A helical minibinder against a MerR-type protein

An exposed helix offers a binder no deep pocket. Its hydrocarbon side chains lie among charged ones, and a partner must recognize that mixed surface while competing with water for the polar groups. This was the problem posed by a long helical stretch of an HTH merR-type domain-containing protein from Bacilli.

The target sequence was: MEKEGTVVSEVHLKTIDVSRITDLAESTIRKYSLELEKQGYKFNKDGDTRLYHADDVTVFNTLKEIREKTKVSLSHAVTVLMTQKSRATQDVARSEVAVSREQIDEQQYALQIVSQEIRDFLEDIKTEFVGFRKELEQERQHSEFFKKELESERKRNQELEKKMDLIMEELKRINITADQEPKRKKIFGLF

The starting design, a minibinder of 92 residues, was: MSRRELRIEDTDEIEAILDQQIEGYDEFLEFLDDLEEIAEEGLAAADDPEAKMGVMRRVSRRFNPGSRRFRRKMRRLERRLERAKREQRRHL

Modelled complex:
């Protein structure tokens, strides 16, 4: 079951990308990340830099919703989320034992938030990637404009080169004539 | 080949790489559209927590391979683009 370099070799989001998708400040993303790690959440890292995954974005949106709707502290919101994550992992991997009504209510609340966040997450990612594509299109257009300017300058230089060739042939003709006559002062001003 | 012809060819290479990057984004956006459809259909049909978690797992299982393919393509193109831009600067 061990994957090549793990699933973390996938496309990863930077803090600024997560900030844009979740509409949370970058400082808030870092603050949430620290609290999540404190309570046992594992982020993928490249050295000291966190590499965020799509699942991580869902976690951030879930925390945002819990805090906005319940007004609880960050620590309590993370505790709620980590409790629900632990239960979901058990449900997927093992048989379920009878769950108290309070645990069921918390689980259902978290799942309602996650369902809404899946819809928002995909749309937010699409919107950001359309933006990135437009930036590339702009760079492509700038390169095309630059190429047209280079081609125009090339044509101008070719015409100047033709004129220089004609001048050089005329000077060559003058030098042949000068070799048949007494030497004269060279006309200065052109190559 | 003249120095000006080399600069034009460097720009052609940069444009070709940019076109491939744009194509890569278009492919990934289409992939995200497919995932959005799966999620919408799945969530519309899901009426309990277990079914909703199933939708999430299906989306995640598809997202990771798709993002891996996209990242691999973009990494190759980014390296080629940086190389092409360095060559263009060398001729200026």
């Amino acid at each position: 079951m061990e994957k090549e370099g793990t699933v973390v070799s996938e496309v990863h989001l930077k803090t600024i990308d997560v900030s844009r998708i979740t509409d949370l400040a970058e400082s808030t993303i870092r603050k949430y990340s620290l609290e999540l790690e404190k309570q046992g959440y594992k982020f993928n890292k490249d050295g000291d830099t966190r590499l965020y995954h799509a699942d991580d974005v869902t976690v951030f949106n879930t925390l945002k919703e819990i805090r906005e709707k319940t007004k609880v502290s960050l620590s309590h919101a993370v505790t709620v989320l980590m409790t629900q994550k632990s239960r979901a992992t058990q449900d997927v991997a093992r048989s379920e034992v009878a769950v108290s009504r309070e645990q069921i209510d918390e689980q259902q609340y978290a799942l309602q938030i996650v369902s809404q966040e899946i819809r928002d997450f995909l749309e937010d990612i699409k919107t950001e990637f359309v933006g990135f594509r437009k930036e590339l299109e702009q760079e492509r257009q700038h390169s095309e404009f630059f190429k047209k300017e280079l081609e125009s300058e090339r044509k101008r230089n070719q015409e100047l080169e033709k004129k220089m060739d004609l001048i050089m042939e005329e000077l060559k003709r003058i030098n042949i004539t000068a070799d048949q006559e007494p030497k004269r002062k060279k006309i200065f001003g052109l190559f | 080949m003249s120095r000006r012809e080399l600069r034009i060819e460097d720009t052609d290479e940069i444009e070709a790489i940019l076109d491939q990057q744009i194509e890569g984004y278009d492919e990934f956006l289409e992939f995200l559209d497919d995932l959005e459809e799966i999620a919408e259909e799945g969530l519309a049909a899901a009426d309990d927590p277990e079914a909703k978690m199933g939708v999430m797992r299906r989306v995640s299982r598809r997202f990771n391979p798709g993002s891996r393919r996209f990242r691999r393509k973009m990494r190759r193109l980014e390296r080629r683009l940086e190389r092409a831009k360095r060559e263009q600067r060398r001729h200026l």

All structures and binding effects described here were computed rather than measured, and may be mistaken.

The binder's first helix ran along the target from about S115 to R154, and its second helix supplied more scattered contacts. Every edit was in the binder, and every residue numbered above 92 belonged to the target. Each mutant was made from, and compared with, the baseline, meaning the best design up to that point.

The mutant R4→D/L35→Q was a poorer predicted binder than the start. Both positions lay in the first helix, where R4 had no lasting partner and L35 rested against target L122. The mutant could not be placed reliably on the target. A polar amide would plausibly suit L122 less well than leucine did, but its effect could not be separated from the charge reversal at position 4.

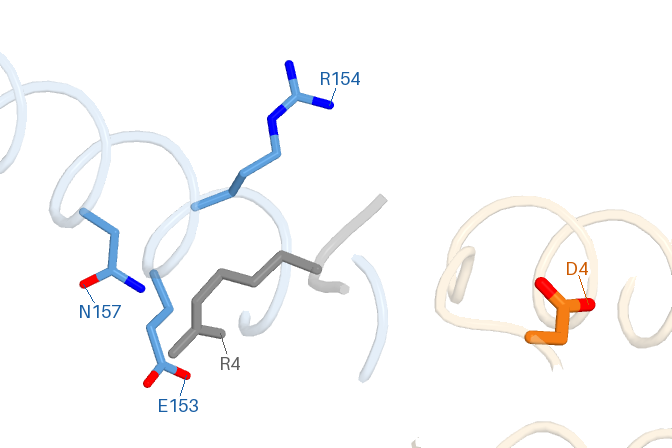
R4→D is overlaid on the earlier pose near target E153, R154 and N157, with the old side chain gray, the new one orange and target residues blue. Dashes in these pictures mark polar contacts in a single prediction; the text goes by what most predictions agree on, which may be fewer bonds.

With D26→V, predicted binding was reduced. D26, midway along the first helix, had lain against target R133 and formed a salt bridge with it. Valine cannot pair with a guanidinium group, so loss of that bridge was a likely cause, although the mutant's position was too uncertain to reveal its contacts.

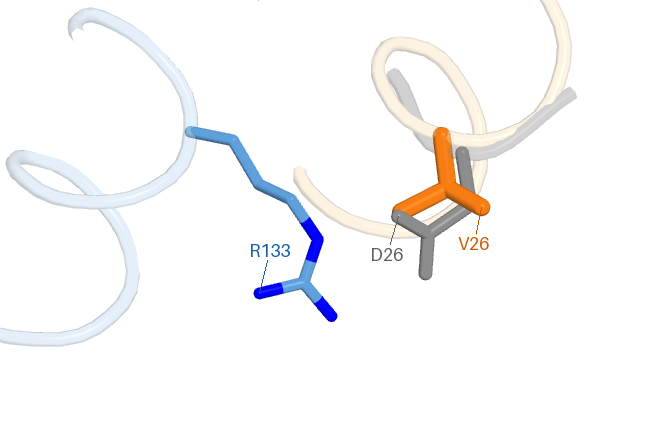
D26→V is overlaid on the earlier pose beside target R133.

R7→L gave a predicted gain and became the baseline. Near the beginning of the first helix, arginine had only grazed target L150, whereas leucine settled against it. Matching one aliphatic side chain with another probably helped shield both from water. Binder R4 also reached L150 and T11 met S143, while I8 lost its packing against E151 and R154, as did E40 against R119.

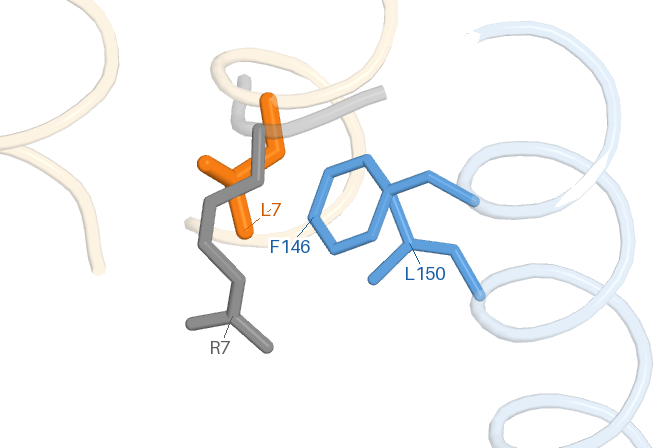
R7→L is shown with target F146 and L150.

L18→M produced a predicted loss. Methionine met the same target residues as leucine, E139 and R140, but the binder shifted. It gained contacts, including a hydrogen bond from E15 to S143 and a salt bridge from E40 to R119, while losing the packing of R4 against L150, T11 against S143 and D19 against R140. The branched, less flexible leucine may have seated the first helix better.

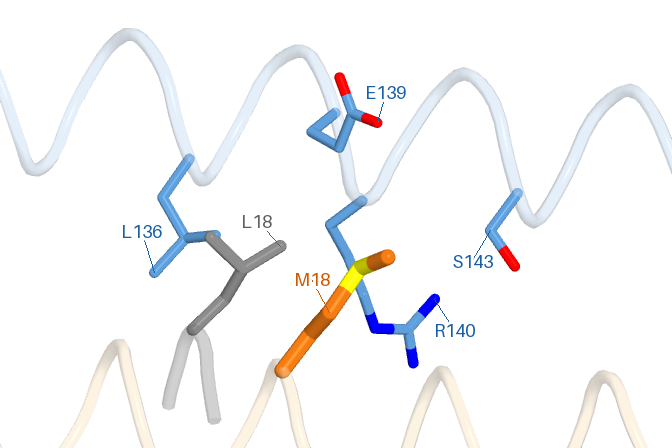
L18→M is shown among target L136, E139, R140 and S143.

The pair E15→I/Q88→F left predicted binding essentially unchanged and was not kept. In the first helix, isoleucine gave up the glutamate's salt bridges to target R140 and K147 and lay against R140, S143 and E144. In the second, phenylalanine made fuller contact with target F146 than glutamine had. This mutant alone could not distinguish two neutral edits from two opposing ones.

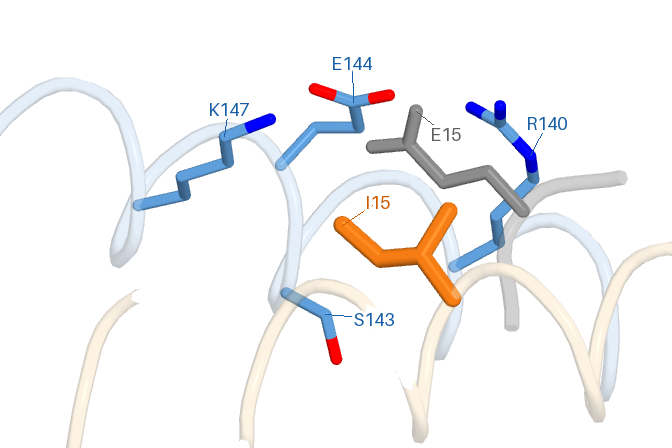
E15→I in the double mutant is shown with target R140, S143, E144 and K147.

E15→I by itself improved predicted binding and was carried forward. Both salt bridges and a hydrogen bond to the backbone of target E144 were exchanged for packing against R140, S143 and E144. Elsewhere, binder I8 met E151, D12 leaned on K147 and F63 reached F121. Exposed ion pairs often contribute little because their charges are already well hydrated, and isoleucine may have done more by covering the methylene groups of the target's side chains. The comparison also suggested that Q88→F had offset this benefit in the preceding mutant.

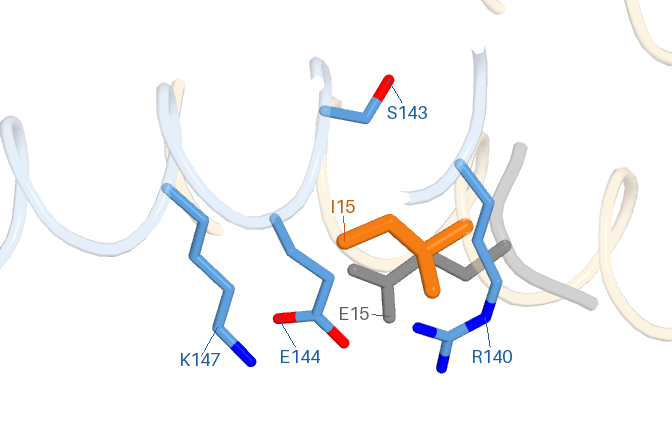
E15→I alone is shown with target R140, S143, E144 and K147.

L6→R made no appreciable difference to predicted binding. Neither side chain held a persistent contact with the target, so this first-helix position appeared to lie outside the interface despite being next to L7.

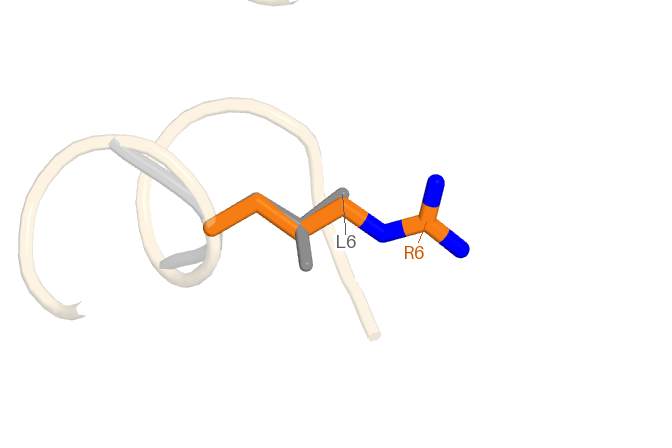
L6→R is shown with the old binder overlaid on the new pose and no target residue near enough to draw.

Predicted binding was also unchanged by N64→S. This second-helix asparagine had brushed target S9 and V11, and the shorter serine found no regular partner. Those glancing contacts apparently contributed little.

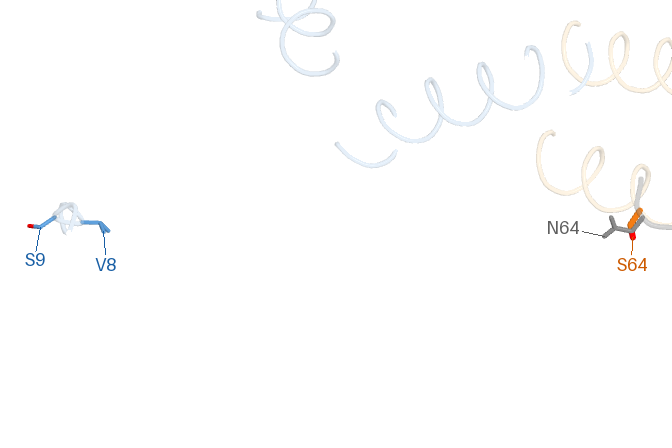
N64→S is shown near target V8 and S9.

The mutant Q21→I/K52→Y was expected to bind about as well as the baseline. Isoleucine preserved the first helix's contact with target L136. In the second helix, tyrosine lay against L111, whereas lysine had only skimmed S115. The binder shifted, bringing R4 onto L150 and L92 onto F146, but the added contacts brought no net predicted advantage, and neither edit was retained.

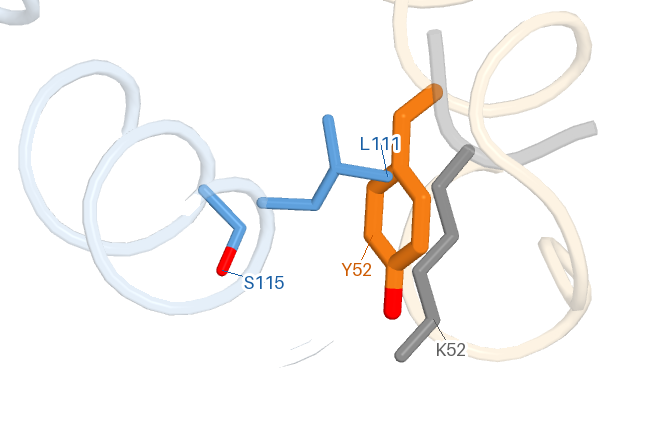
K52→Y is shown with target L111 and S115.

L43→Y gave neither a predicted gain nor a loss. At the far end of the first helix, both side chains rested on target S115. The binder moved and R4 reached L150, but a small polar serine presumably offered the larger ring little extra surface to cover.

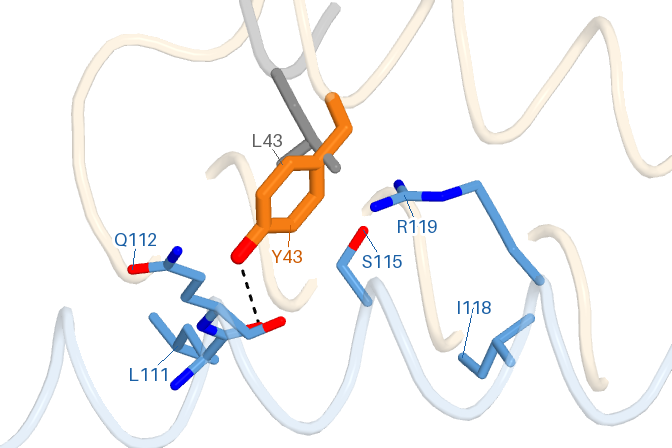
L43→Y is shown among target L111, Q112, S115, I118 and R119.

After R57→Y, predicted binding stayed about level. Neither residue engaged the target consistently from this second-helix position, which probably explained why exchanging a charge for an aromatic ring mattered so little.

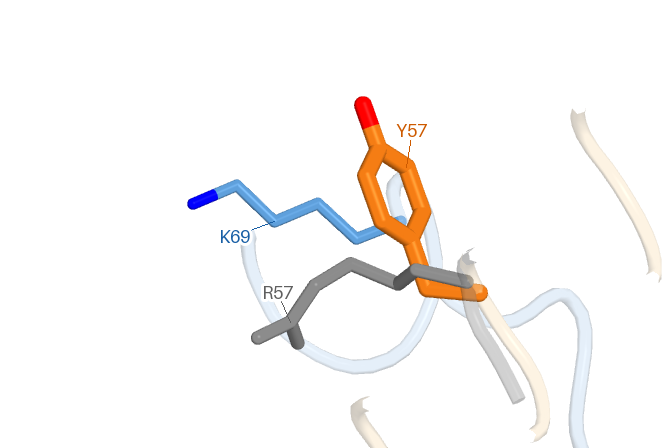
R57→Y is shown near target K69, with the old binder overlaid on the new pose.

I8→V/M56→Y yielded a comparable predicted binder, and the baseline stood. I8 had contacted target L150, E151 and R154, while the smaller valine contacted K147 and L150. Tyrosine kept methionine's partners, V114 and I118. Binder T11 and D12 lost their packing against K147, and R4 gained L150. Both positions may have been tolerant, or the edits may have compensated for each other.

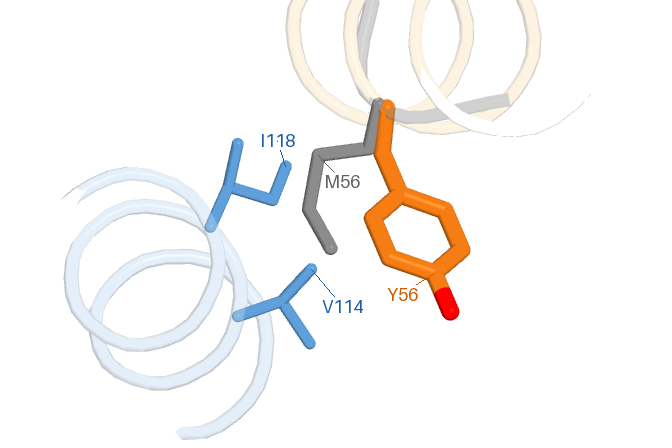
M56→Y is shown with target V114 and I118, with the old binder overlaid on the new pose.

With F63→Y, predicted binding was much the same. Phenylalanine had reached from the second helix to target F121, whereas tyrosine made only marginal contact with target E10 and I125. Binder T11 also lost F146, and L35 lost L122. The contacts did not explain why these losses carried no evident cost.

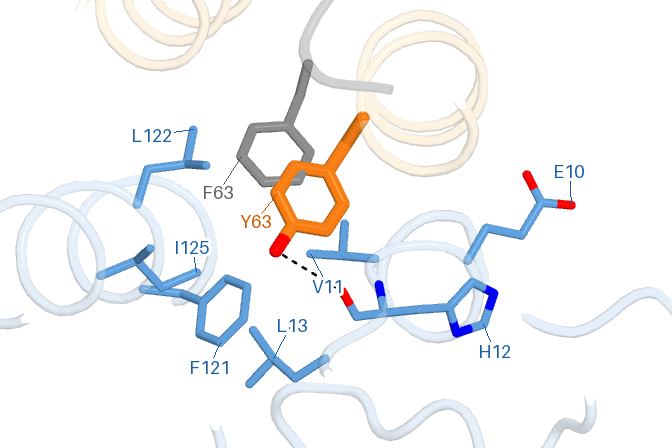
F63→Y is shown among target residues including E10, F121, L122 and I125.

S67→Y was likewise neutral for predicted binding. The serine, in the second helix, had touched V11 in a target loop, while tyrosine merely skirted F129. The ring apparently found no snug place to bury its added surface.

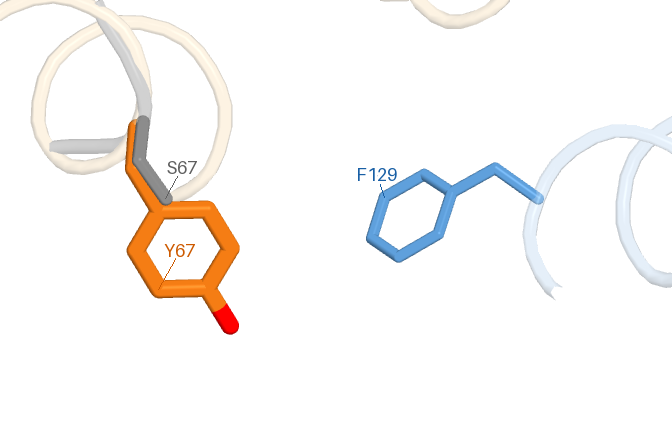
S67→Y is shown beside target F129, with the old binder overlaid on the new pose.

The I22→T mutant was expected to be a weaker binder. From the middle of the first helix, isoleucine had spanned target R133, L136, E137 and R140. Threonine kept only R133, and the binder shifted, with R4 reaching L150. Both residues branch at the beta carbon, so the likely trouble was threonine's smaller size and polar hydroxyl, a poor match for L136 and the hydrocarbon stems around it.

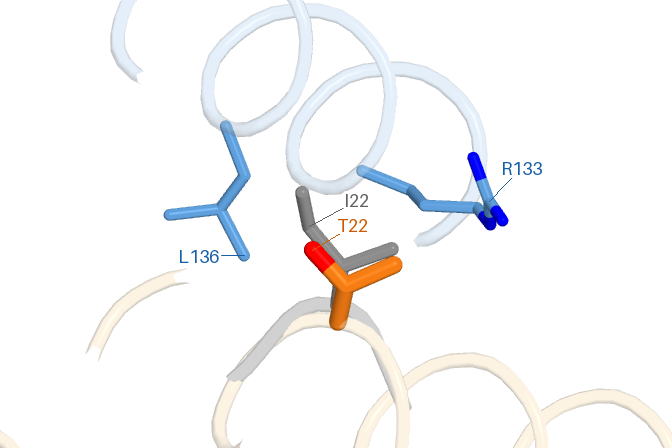
I22→T is shown with target R133 and L136, with the old binder overlaid on the new pose.

I15→K/Y25→H caused a large predicted loss. The binder adopted a different pose, in which lysine left isoleucine's partners R140, S143 and E144 to lie against K147 and form a salt bridge with E151. Y25 had nestled among target F129, F132, R133 and L136, but histidine sat by L136, E139 and R140. Both positions had thus moved along the target helix. A positive charge near R140 and a smaller, more polar ring beside the phenylalanines could each have disfavored the original alignment, and neither edit was tested alone.

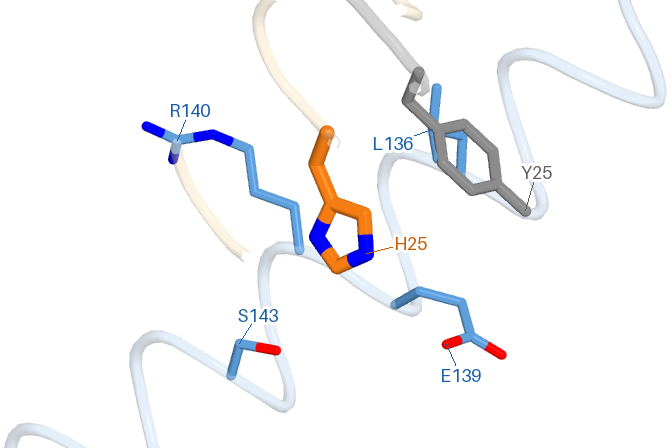
Y25→H is shown with target L136, E139, R140 and S143, with the old binder overlaid on the new pose.

I14→V left predicted binding where it was. Both side chains only grazed target S143 from the edge of the first helix's binding face, so the deleted carbon had probably buried little target surface.

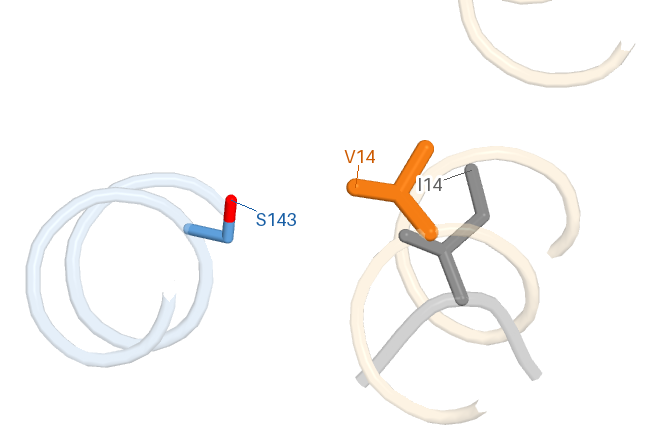
I14→V is shown beside target S143.

The mutant R4→I/F28→G was a better predicted binder, and both first-helix edits were kept. Isoleucine retained arginine's contacts with target E153 and R154 while removing a positive charge beside R154. Glycine nearly abandoned F28's contact with F129, but binder L32 now lay against that ring and P49 reached Q107, while T11 lost F146. Relief of charge repulsion or easier packing around F129 might have accounted for the result. Neither edit could be credited separately, and since glycine usually destabilizes helices, F28→G may simply have been tolerated.

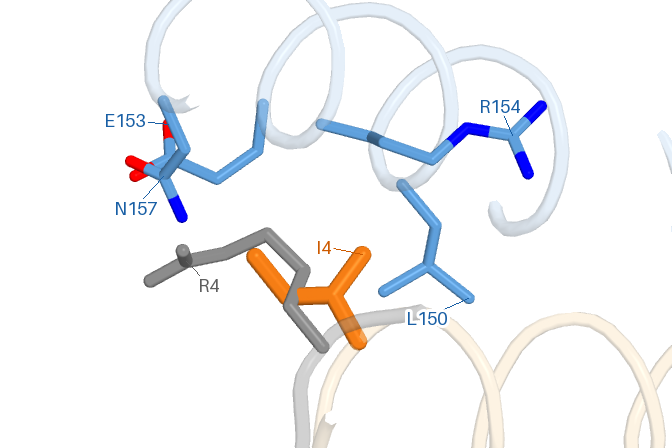
R4→I is shown with target L150, E153, R154 and N157.

The best design overall therefore carried R4→I/R7→L/E15→I/F28→G. It was expected to be a far stronger binder than the start, and its interface was modelled with confidence.

Its sequence was: MSRIELLIEDTDEIIAILDQQIEGYDEGLEFLDDLEEIAEEGLAAADDPEAKMGVMRRVSRRFNPGSRRFRRKMRRLERRLERAKREQRRHL

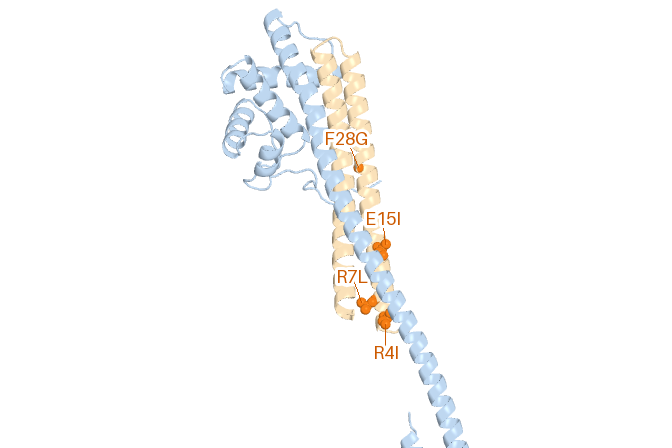
The whole final complex is shown with the target pale blue, the binder pale orange and the side chains that differ from the start as orange spheres.

The predictions favored a long stripe of mostly nonpolar side chains on the binder's first helix, even opposite charged parts of the target. Single edits supported leucine at position 7 against L150, isoleucine at 15 against R140, S143 and E144, leucine at 18 against E139 and R140, and isoleucine at 22 against R133, L136 and E137. Support for I4 by E153 and R154, aromatic Y25 by F129 and F132, and L35 by L122 came only from paired edits. Binder L29 and L32 continued the stripe, and M56, F63 and F70 covered target I118, F121, I125 and F129 from the second helix.

Along this stripe, the favored design placed acidic residues opposite the target's basic ones: D12 with K147, D19 with R140, D26 with R133, and D33 and E36 with K126. Of these, only D26 was varied, and aspartate was preferred to valine, so the advantage of hydrocarbon at position 15 did not extend to every salt bridge. The predictions also argued against methionine at 18, threonine at 22, aspartate at 4 combined with glutamine at 35, and especially lysine at 15 combined with histidine at 25. Extra aromatic rings around the margins brought no predicted gain. What they favored was close nonpolar packing along the target helix, flanked by complementary charges.